Residue replacements in a minibinder against a nuclear transport factor 2 family protein

The target was a nuclear transport factor 2 family protein from Aliagarivorans.

Target sequence: MIPLIETLEERLRLAMLYSDTTELSELLADDLVFTNHLGQRMDKLQELDFHRERLFLFHNIELEAMQISPIQQAAVVVVTAQISGMFDGEQANGRFGFSRVWVERNGRWQVLVAHSSLITE

Starting binder sequence: SLVAFLLRQAIVWTERQNGGKLTPKQEEEIKKLVKEFLKSRGIDVSDEEIERDFQEVMAKRAARQ

A model of the two together, with the target as the first chain:
Amino acid sequence: MIPLIETLEERLRLAMLYSDTTELSELLADDLVFTNHLGQRMDKLQELDFHRERLFLFHNIELEAMQISPIQQAAVVVVTAQISGMFDGEQANGRFGFSRVWVERNGRWQVLVAHSSLITE
Amino acid sequence: SLVAFLLRQAIVWTERQNGGKLTPKQEEEIKKLVKEFLKSRGIDVSDEEIERDFQEVMAKRAARQ
């Protein structure tokens, strides 16, 4: 299971990096709950729209310290991301902690829950 | 700046939830949210700096629509 989750995480990274909303739609659950570092929530449609509207524009996403905890038909991923890019037309570079829960339903693995934290140095 | 980055994220998220412009109450809530977030991380920011950066973010967004 760990190599599968690593592959899913790489697919997600590339989909974010290239704003591939077709691939994102495959990887994100229709009932996704994403919570940002300020405690604000975003659903799947809102995340896709942020990419379509170029509110999210990634130049580089570098993942490190990935921990994968498989639990039957789910996996918890904790990972640190070094990100460079633009948010709402302004440079937005930073280091973030992500927690994601992948779930397997009907032969498909999708992100159901995600939470980001901002790592201040 | 970190202040401007956080304000921008809070503003954009809030407007998307509204489907429209911020109310004056929402503007005050956003400034408070960012100030309290920074304080919880050991970063004190004056009300003057918050206000200045908030107005700068709003002005740049208005210029871009």

All structures and binding changes described here were predicted by computation, and none was confirmed by measurement.

The first step changed binder Arg8 to Asn in the starting design, which served as the reference. This first-helix arginine lay against target Phe87 and formed salt bridges with Asp88 and Glu90. The variant was predicted to bind far less strongly and was dropped. It could not be placed reliably on the target, but a short, neutral asparagine presumably lacked the reach and charge to hold that acidic loop.

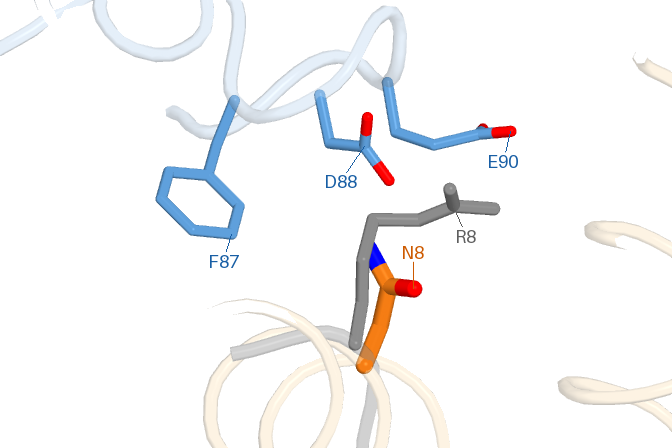
Binder Arg8 to Asn beside target Phe87, Asp88 and Glu90, with the old side chain gray, the new one orange and target residues blue. Dashes in these pictures mark polar contacts in a single prediction; a bond that most other predictions lack is treated as absent in the text.

Step two changed binder Leu6 to Ala, where the leucine had grazed target His37, Leu38 and Leu118. Assessed against the target, the variant showed essentially no change in predicted affinity, so the reference stood. Alanine still brushed Leu38, and binder Leu33 gained contact with that residue, perhaps making up for the smaller side chain.

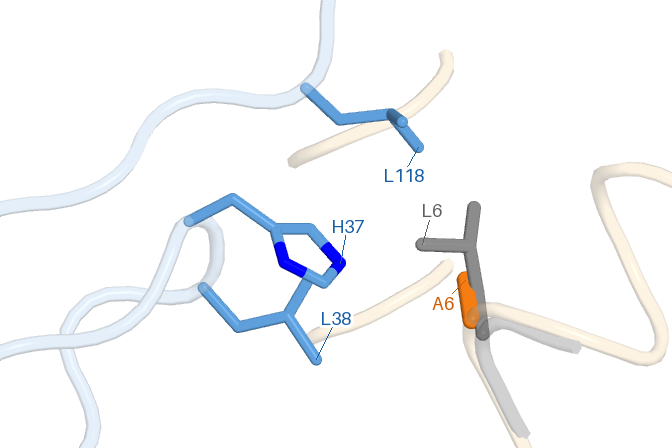
Binder Leu6 to Ala near target His37, Leu38 and Leu118.

Next came binder Ala10 to Gly, at a position whose backbone hydrogen-bonded to target Gln40. Placed in the reference, glycine left computed binding about where it was and was not kept. The hydrogen bond survived, as might be expected of one that needed no side chain.

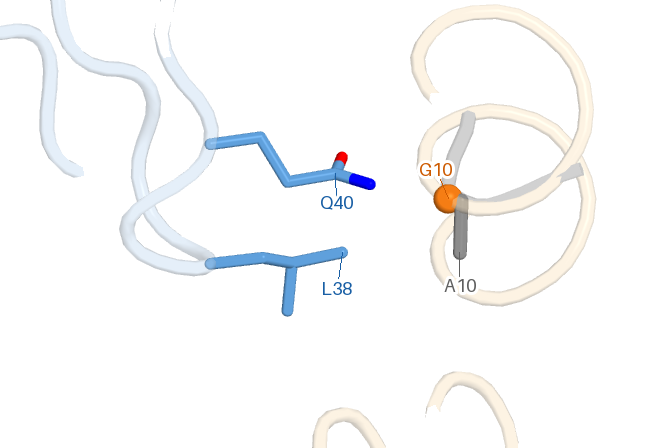
Binder Ala10 to Gly near target Leu38 and Gln40.

Step four combined binder Thr14 to Asp with Lys60 to Arg in the third helix. The old residues had made only glancing contact with target Gln40 and Glu90, respectively. The variant was expected to bind about as strongly as the reference, which stayed. Asp14 hydrogen-bonded to Gln40 and Arg60 formed a salt bridge with Glu90, but such surface pairings may have gained little over contact with water.

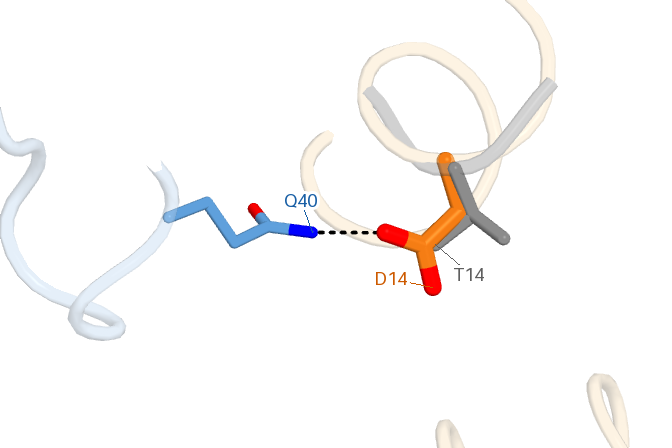
Binder Thr14 to Asp beside target Gln40.

Step five paired binder Arg16 to Lys with Phe37 to Met. Arg16 had rested on target Phe50 and formed a salt bridge with Glu53, while Phe37, in the second helix, met target Leu38. The computed result was no real change in affinity, and neither replacement was adopted. Lysine kept both interactions and also touched Asp49, and methionine still met Leu38, so each apparently preserved the relevant chemistry.

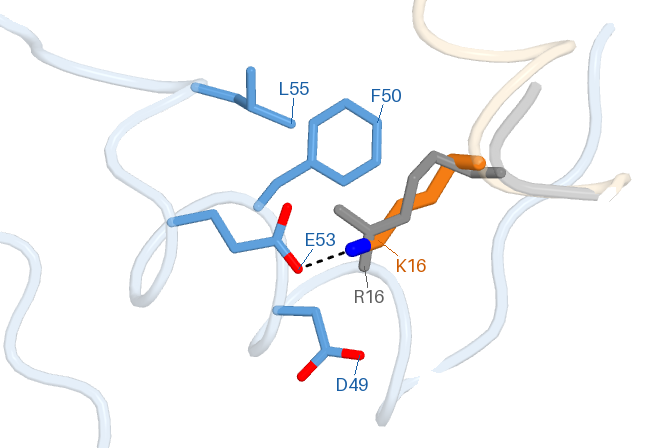
Binder Arg16 to Lys among target Asp49, Phe50, Glu53 and Leu55.

Binder Phe5 to Ala and Arg61 to Tyr followed together. Phe5 had leaned on target Ala92, and Arg61 had formed a salt bridge with target Asp88. The pair shifted predicted binding sharply downward and was discarded. No dependable bound arrangement emerged. The cause could have been lost bulk at position 5, lost charge at position 61, or both.

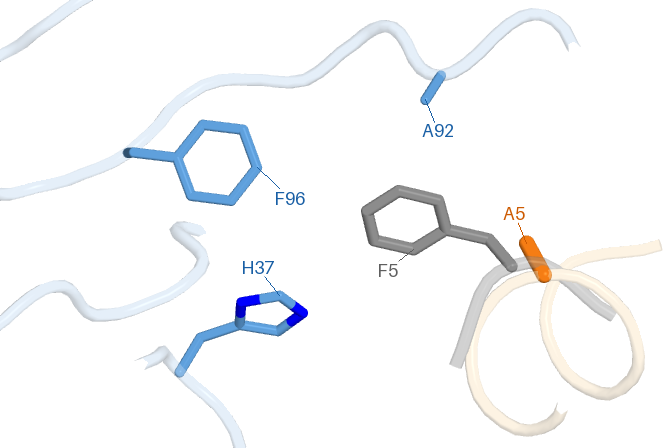
Binder Phe5 to Ala near target His37, Ala92 and Phe96.

Step seven changed binder Arg41 to Leu, at a second-helix position that hydrogen-bonded to the backbone of target Leu118. The variant was expected to bind about as strongly, and the reference was retained. Leucine lost the bond and only skimmed target Thr120, suggesting that this bond contributed little.

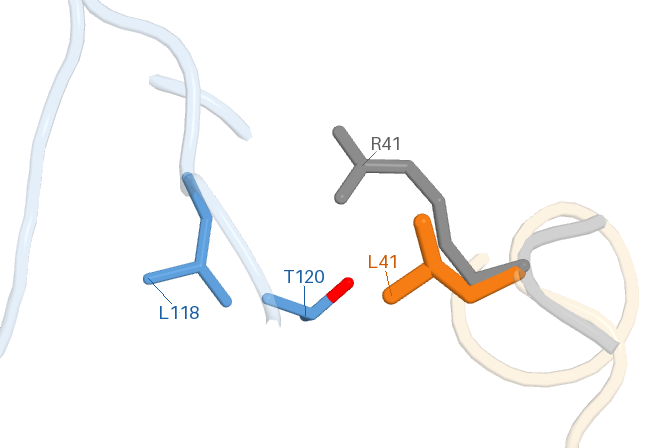
Binder Arg41 to Leu near target Leu118 and Thr120.

Step eight changed binder Phe37 to Val, again at the contact with target Leu38. The calculation gave a gain in predicted affinity, and this variant became the reference. Valine kept the Leu38 contact, while binder Leu2 reached target Leu118 and binder Phe5 reached target Phe96, although the bond from binder Ala10 to target Gln40 was lost. Since the longer methionine had brought no gain in its paired step, a compact side chain may have let the helices settle differently.

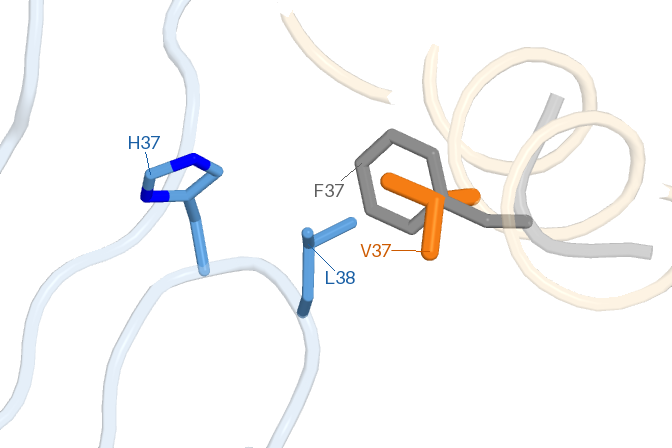
Binder Phe37 to Val near target His37 and Leu38.

Then came binder Ile43 to Thr, in a loop that lay against target Thr120. In the new reference, this replacement left predicted binding roughly unchanged and was set aside. The smaller, more polar threonine made only faint contact with Thr120, so close packing there seemed dispensable.

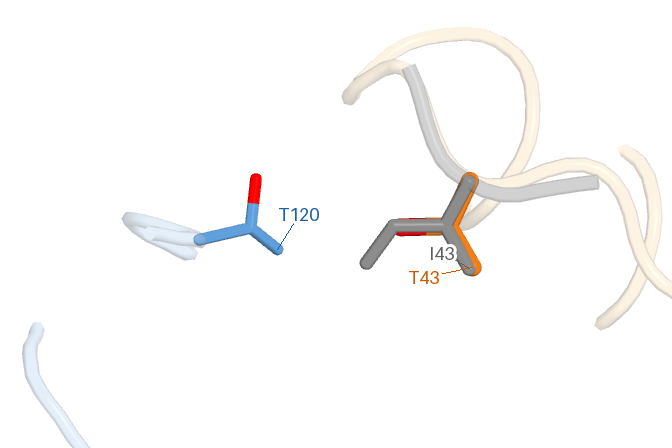
Binder Ile43 to Thr beside target Thr120.

Step ten changed binder Phe5 to Gln, where the ring now touched target Ala92 and Phe96. The variant was predicted to bind more strongly and was carried forward as the reference. Glutamine gave up Phe96 but kept Ala92 and hydrogen-bonded to the backbone of target Asn93. A side chain long enough to cover Ala92, with an amide tip for the loop backbone, plausibly suited this site better than a ring. Alanine, tried earlier in a pair, offered neither feature.

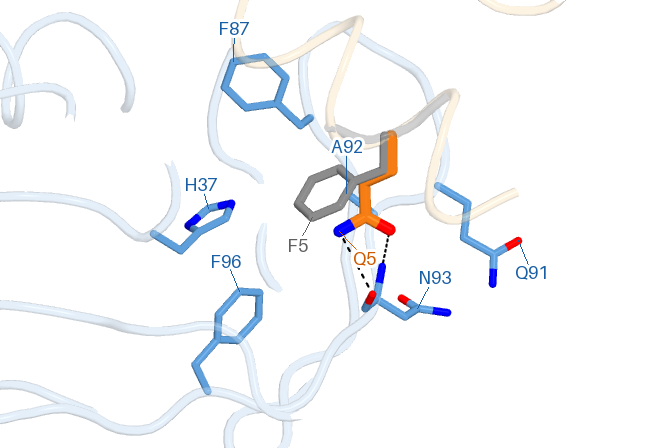
Binder Phe5 to Gln among target His37, Phe87, Gln91, Ala92, Asn93 and Phe96.

Step eleven changed binder Met58 to Lys, at a third-helix position without lasting target contact. The modelled affinity showed no appreciable change, and the reference stood. Lysine also stayed clear of the target, so its charge apparently found no partner there.

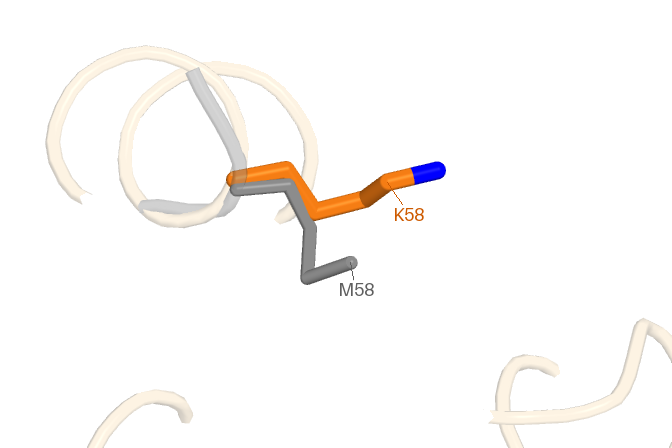
Binder Met58 to Lys, with no target residue close enough to draw.

Step twelve joined binder Leu6 to Ala with Arg64 to Gly. Leu6 now sat against target Leu38, and Arg64 held target Asp88 through a salt bridge and a hydrogen bond to its backbone. Together the replacements moved computed binding strongly in the unfavorable direction and were rejected. Ala6 only grazed Leu38, and Gly64 had no persistent target contact. Losing the arginine's hold on the acidic loop was the likelier cause, because Ala6 alone had been tolerated, though in an earlier reference.

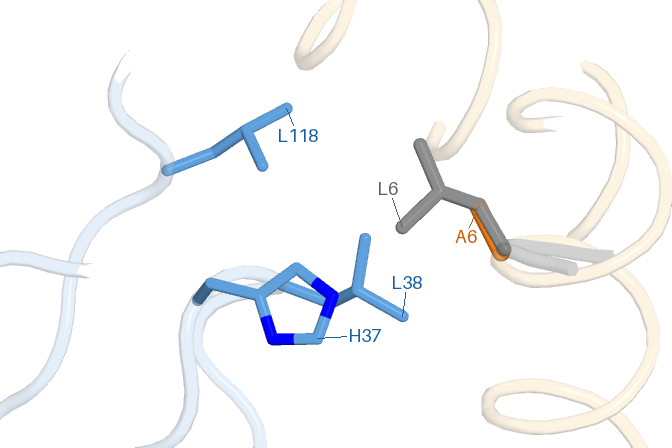
Binder Leu6 to Ala, shown with target His37, Leu38 and Leu118.

Step thirteen combined binder Arg8 to Asn with Arg41 to Phe. Arg8 still bridged target Asp88 and Glu90 beside Phe87, and Arg41 touched and hydrogen-bonded to target Leu118 and Thr120. The variant was expected to bind much less strongly and was not kept. Asn8 hydrogen-bonded to the Phe87 backbone and touched Glu90 but formed no salt bridges, and binder Arg64 lost its bridge to Asp88. Phe41 kept the packing without the hydrogen bonds. The first step pointed to Asn8 as the main cause, although Phe41 was never tested alone.

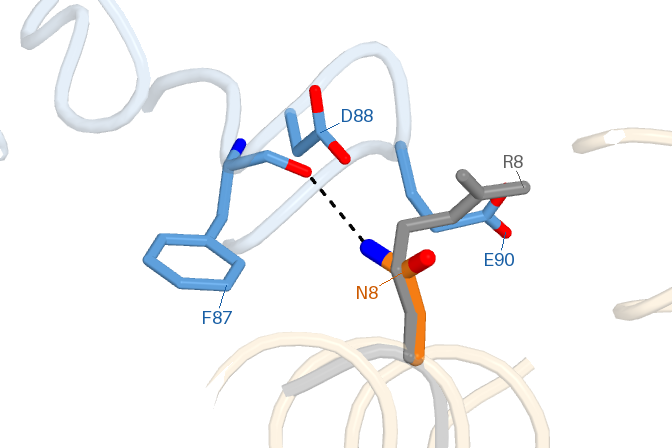
Binder Arg8 to Asn beside target Phe87, Asp88 and Glu90.

Next was binder Trp13 to Met. The tryptophan had touched a broad, largely hydrophobic patch in the starting design, but in this reference it rested only on target Gln40. The prediction was little or no change in affinity, so the reference stayed. Methionine reached Gln40, Met42 and Phe50, suggesting that a flexible nonpolar chain could stand in for the large ring.

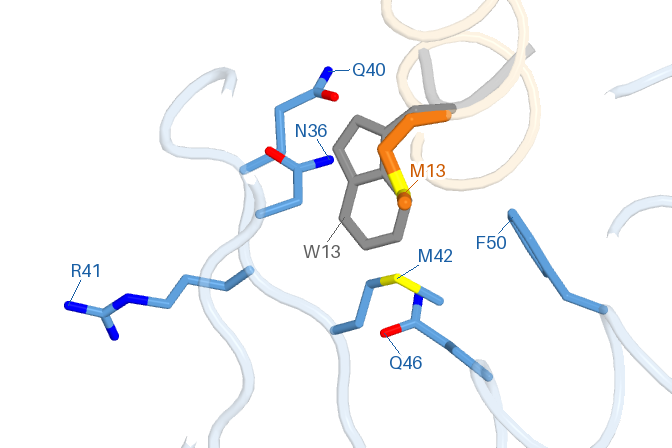
Binder Trp13 to Met among target Asn36, Gln40, Arg41, Met42, Gln46 and Phe50.

Step fifteen changed binder Lys21 to Arg, in a loop with no regular target contact. Introduced into the reference, it left expected binding about the same and was not adopted. Arginine kept the charge and also stayed off the target, which probably explained the outcome.

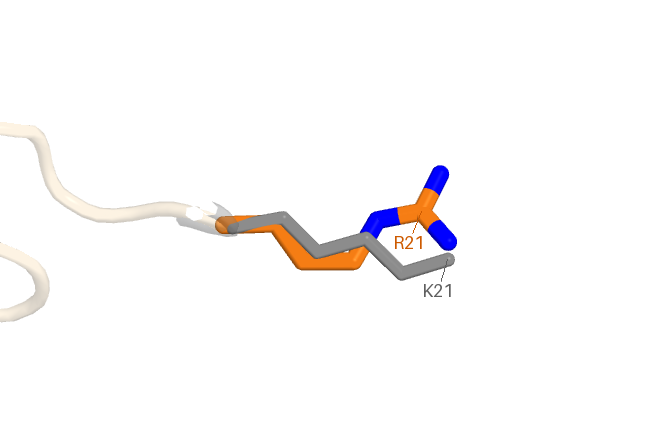
Binder Lys21 to Arg, with no target residue near enough to show.

Step sixteen changed binder Arg64 to Lys, where the arginine engaged both the side chain and backbone of target Asp88. The variant was predicted to bind about as strongly, leaving the reference in place. Lysine kept the backbone hydrogen bond and formed its salt bridge with target Glu90 instead. Set beside the glycine variant, this suggested that a long, positive side chain mattered more than which acid it met.

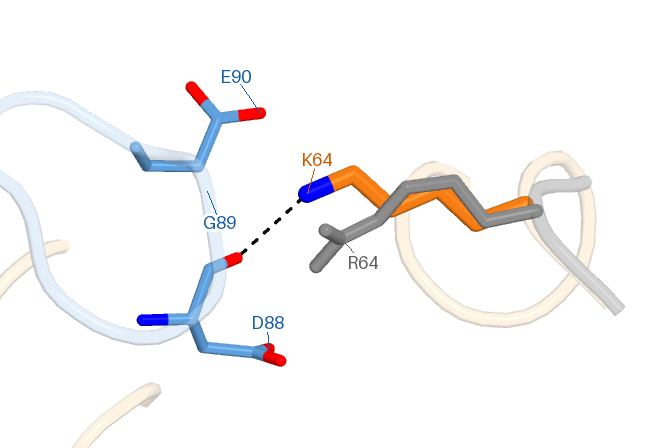
Binder Arg64 to Lys beside target Asp88, Gly89 and Glu90.

Step seventeen paired binder Gln9 to Thr with Trp13 to Met. Gln9 had hydrogen-bonded to target His37 and touched Phe87, while Trp13 lay on target Gln40. The variant registered a gain in predicted affinity and became the reference. Thr9 met target Leu38, and Met13 again reached Gln40, Met42 and Phe50. Binder Val12 regained target Phe50, and binder Ala10 and Gln17 recovered hydrogen bonds to target Gln40 and Arg41, though contacts with target Leu55 were lost. Met13 alone had been neutral, so the shorter threonine, by itself or with methionine, may have let the first helix seat better.

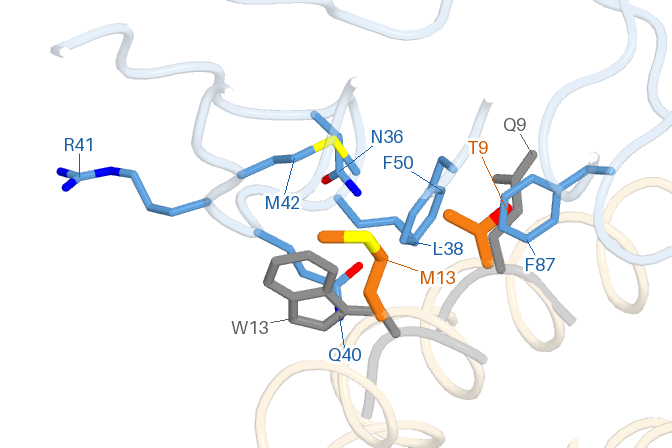
Binder Gln9 to Thr and Trp13 to Met among target Asn36, Leu38, Gln40, Arg41, Met42, Phe50 and Phe87.

Step eighteen combined binder Met58 to Lys with Ala59 to Glu, neither of which began with a stable target contact. The pair left modelled binding near that of the reference and was not retained. Both new side chains remained away from the target, where charges were presumably easy to accommodate.

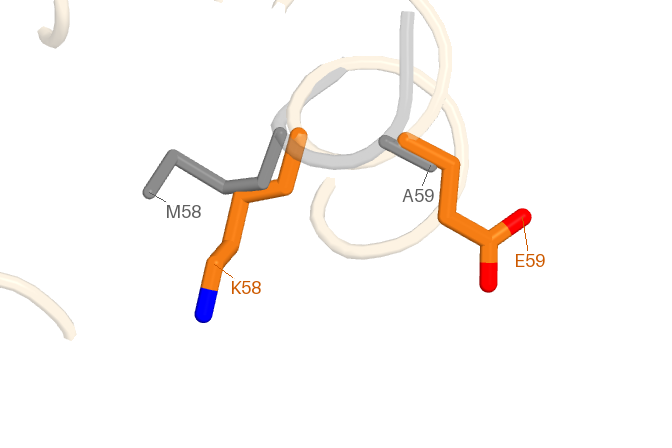
Binder Met58 to Lys and Ala59 to Glu, with no target residue within drawing range.

Step nineteen changed binder Val12 to Gly, where valine nestled against target Phe50, Phe87 and Asp88. The variant was predicted to bind far less strongly, and the reference was kept. Glycine lost Phe50 and scarcely reached the other two, while binder Arg8 lost its contact with target Phe87 and its bridge to Asp88. Removing the valine likely left a hydrophobic gap and may also have loosened the helix.

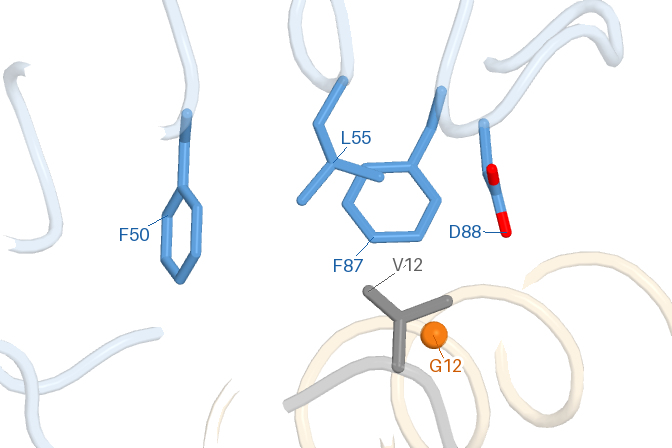
Binder Val12 to Gly among target Phe50, Leu55, Phe87 and Asp88.

The best design overall came from step seventeen and carried Phe5 to Gln, Gln9 to Thr, Trp13 to Met and Phe37 to Val. It was predicted to bind far better than the starting design, with a confidently modelled interface.

Final binder sequence: SLVAQLLRTAIVMTERQNGGKLTPKQEEEIKKLVKEVLKSRGIDVSDEEIERDFQEVMAKRAARQ

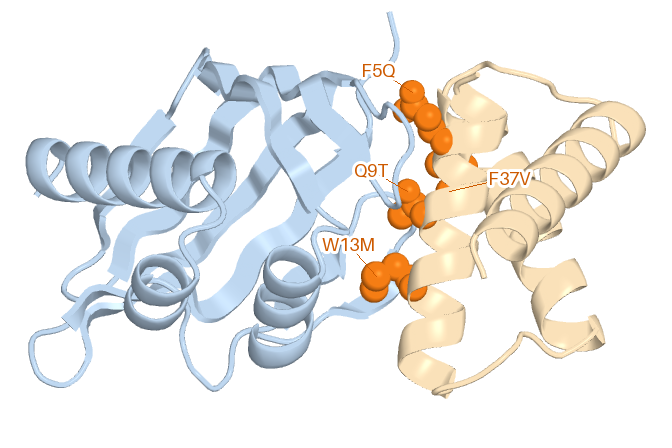
The whole final complex, with the target pale blue, the binder pale orange and the side chains that differ from the start as orange spheres.

The predictions favored a binder that met the target's acidic Asp88 and Glu90 loop with long, positive side chains. Binder Arg8 had the clearest support, while position 64 accepted arginine or lysine, and Arg61 added a salt bridge whose value was never isolated. Beside these charges, the target's Phe50, Phe87 and Met42 called for nonpolar cover, supplied by binder Val12 and by methionine or tryptophan at position 13. A positive residue at binder position 16 paired with target Glu53.

Around target Leu38, the predictions favored compact side chains, namely valine at binder position 37 and threonine at position 9, the latter tested only alongside Met13. Glutamine at position 5 suited target Ala92 and the Asn93 backbone. The replacements to avoid were asparagine at position 8 and glycine at position 12, along with the pairs Ala5 with Tyr61 and Ala6 with Gly64. Extra polar contacts from positions 14 and 60, and changes away from the target at positions 21, 58 and 59, brought no clear predicted benefit.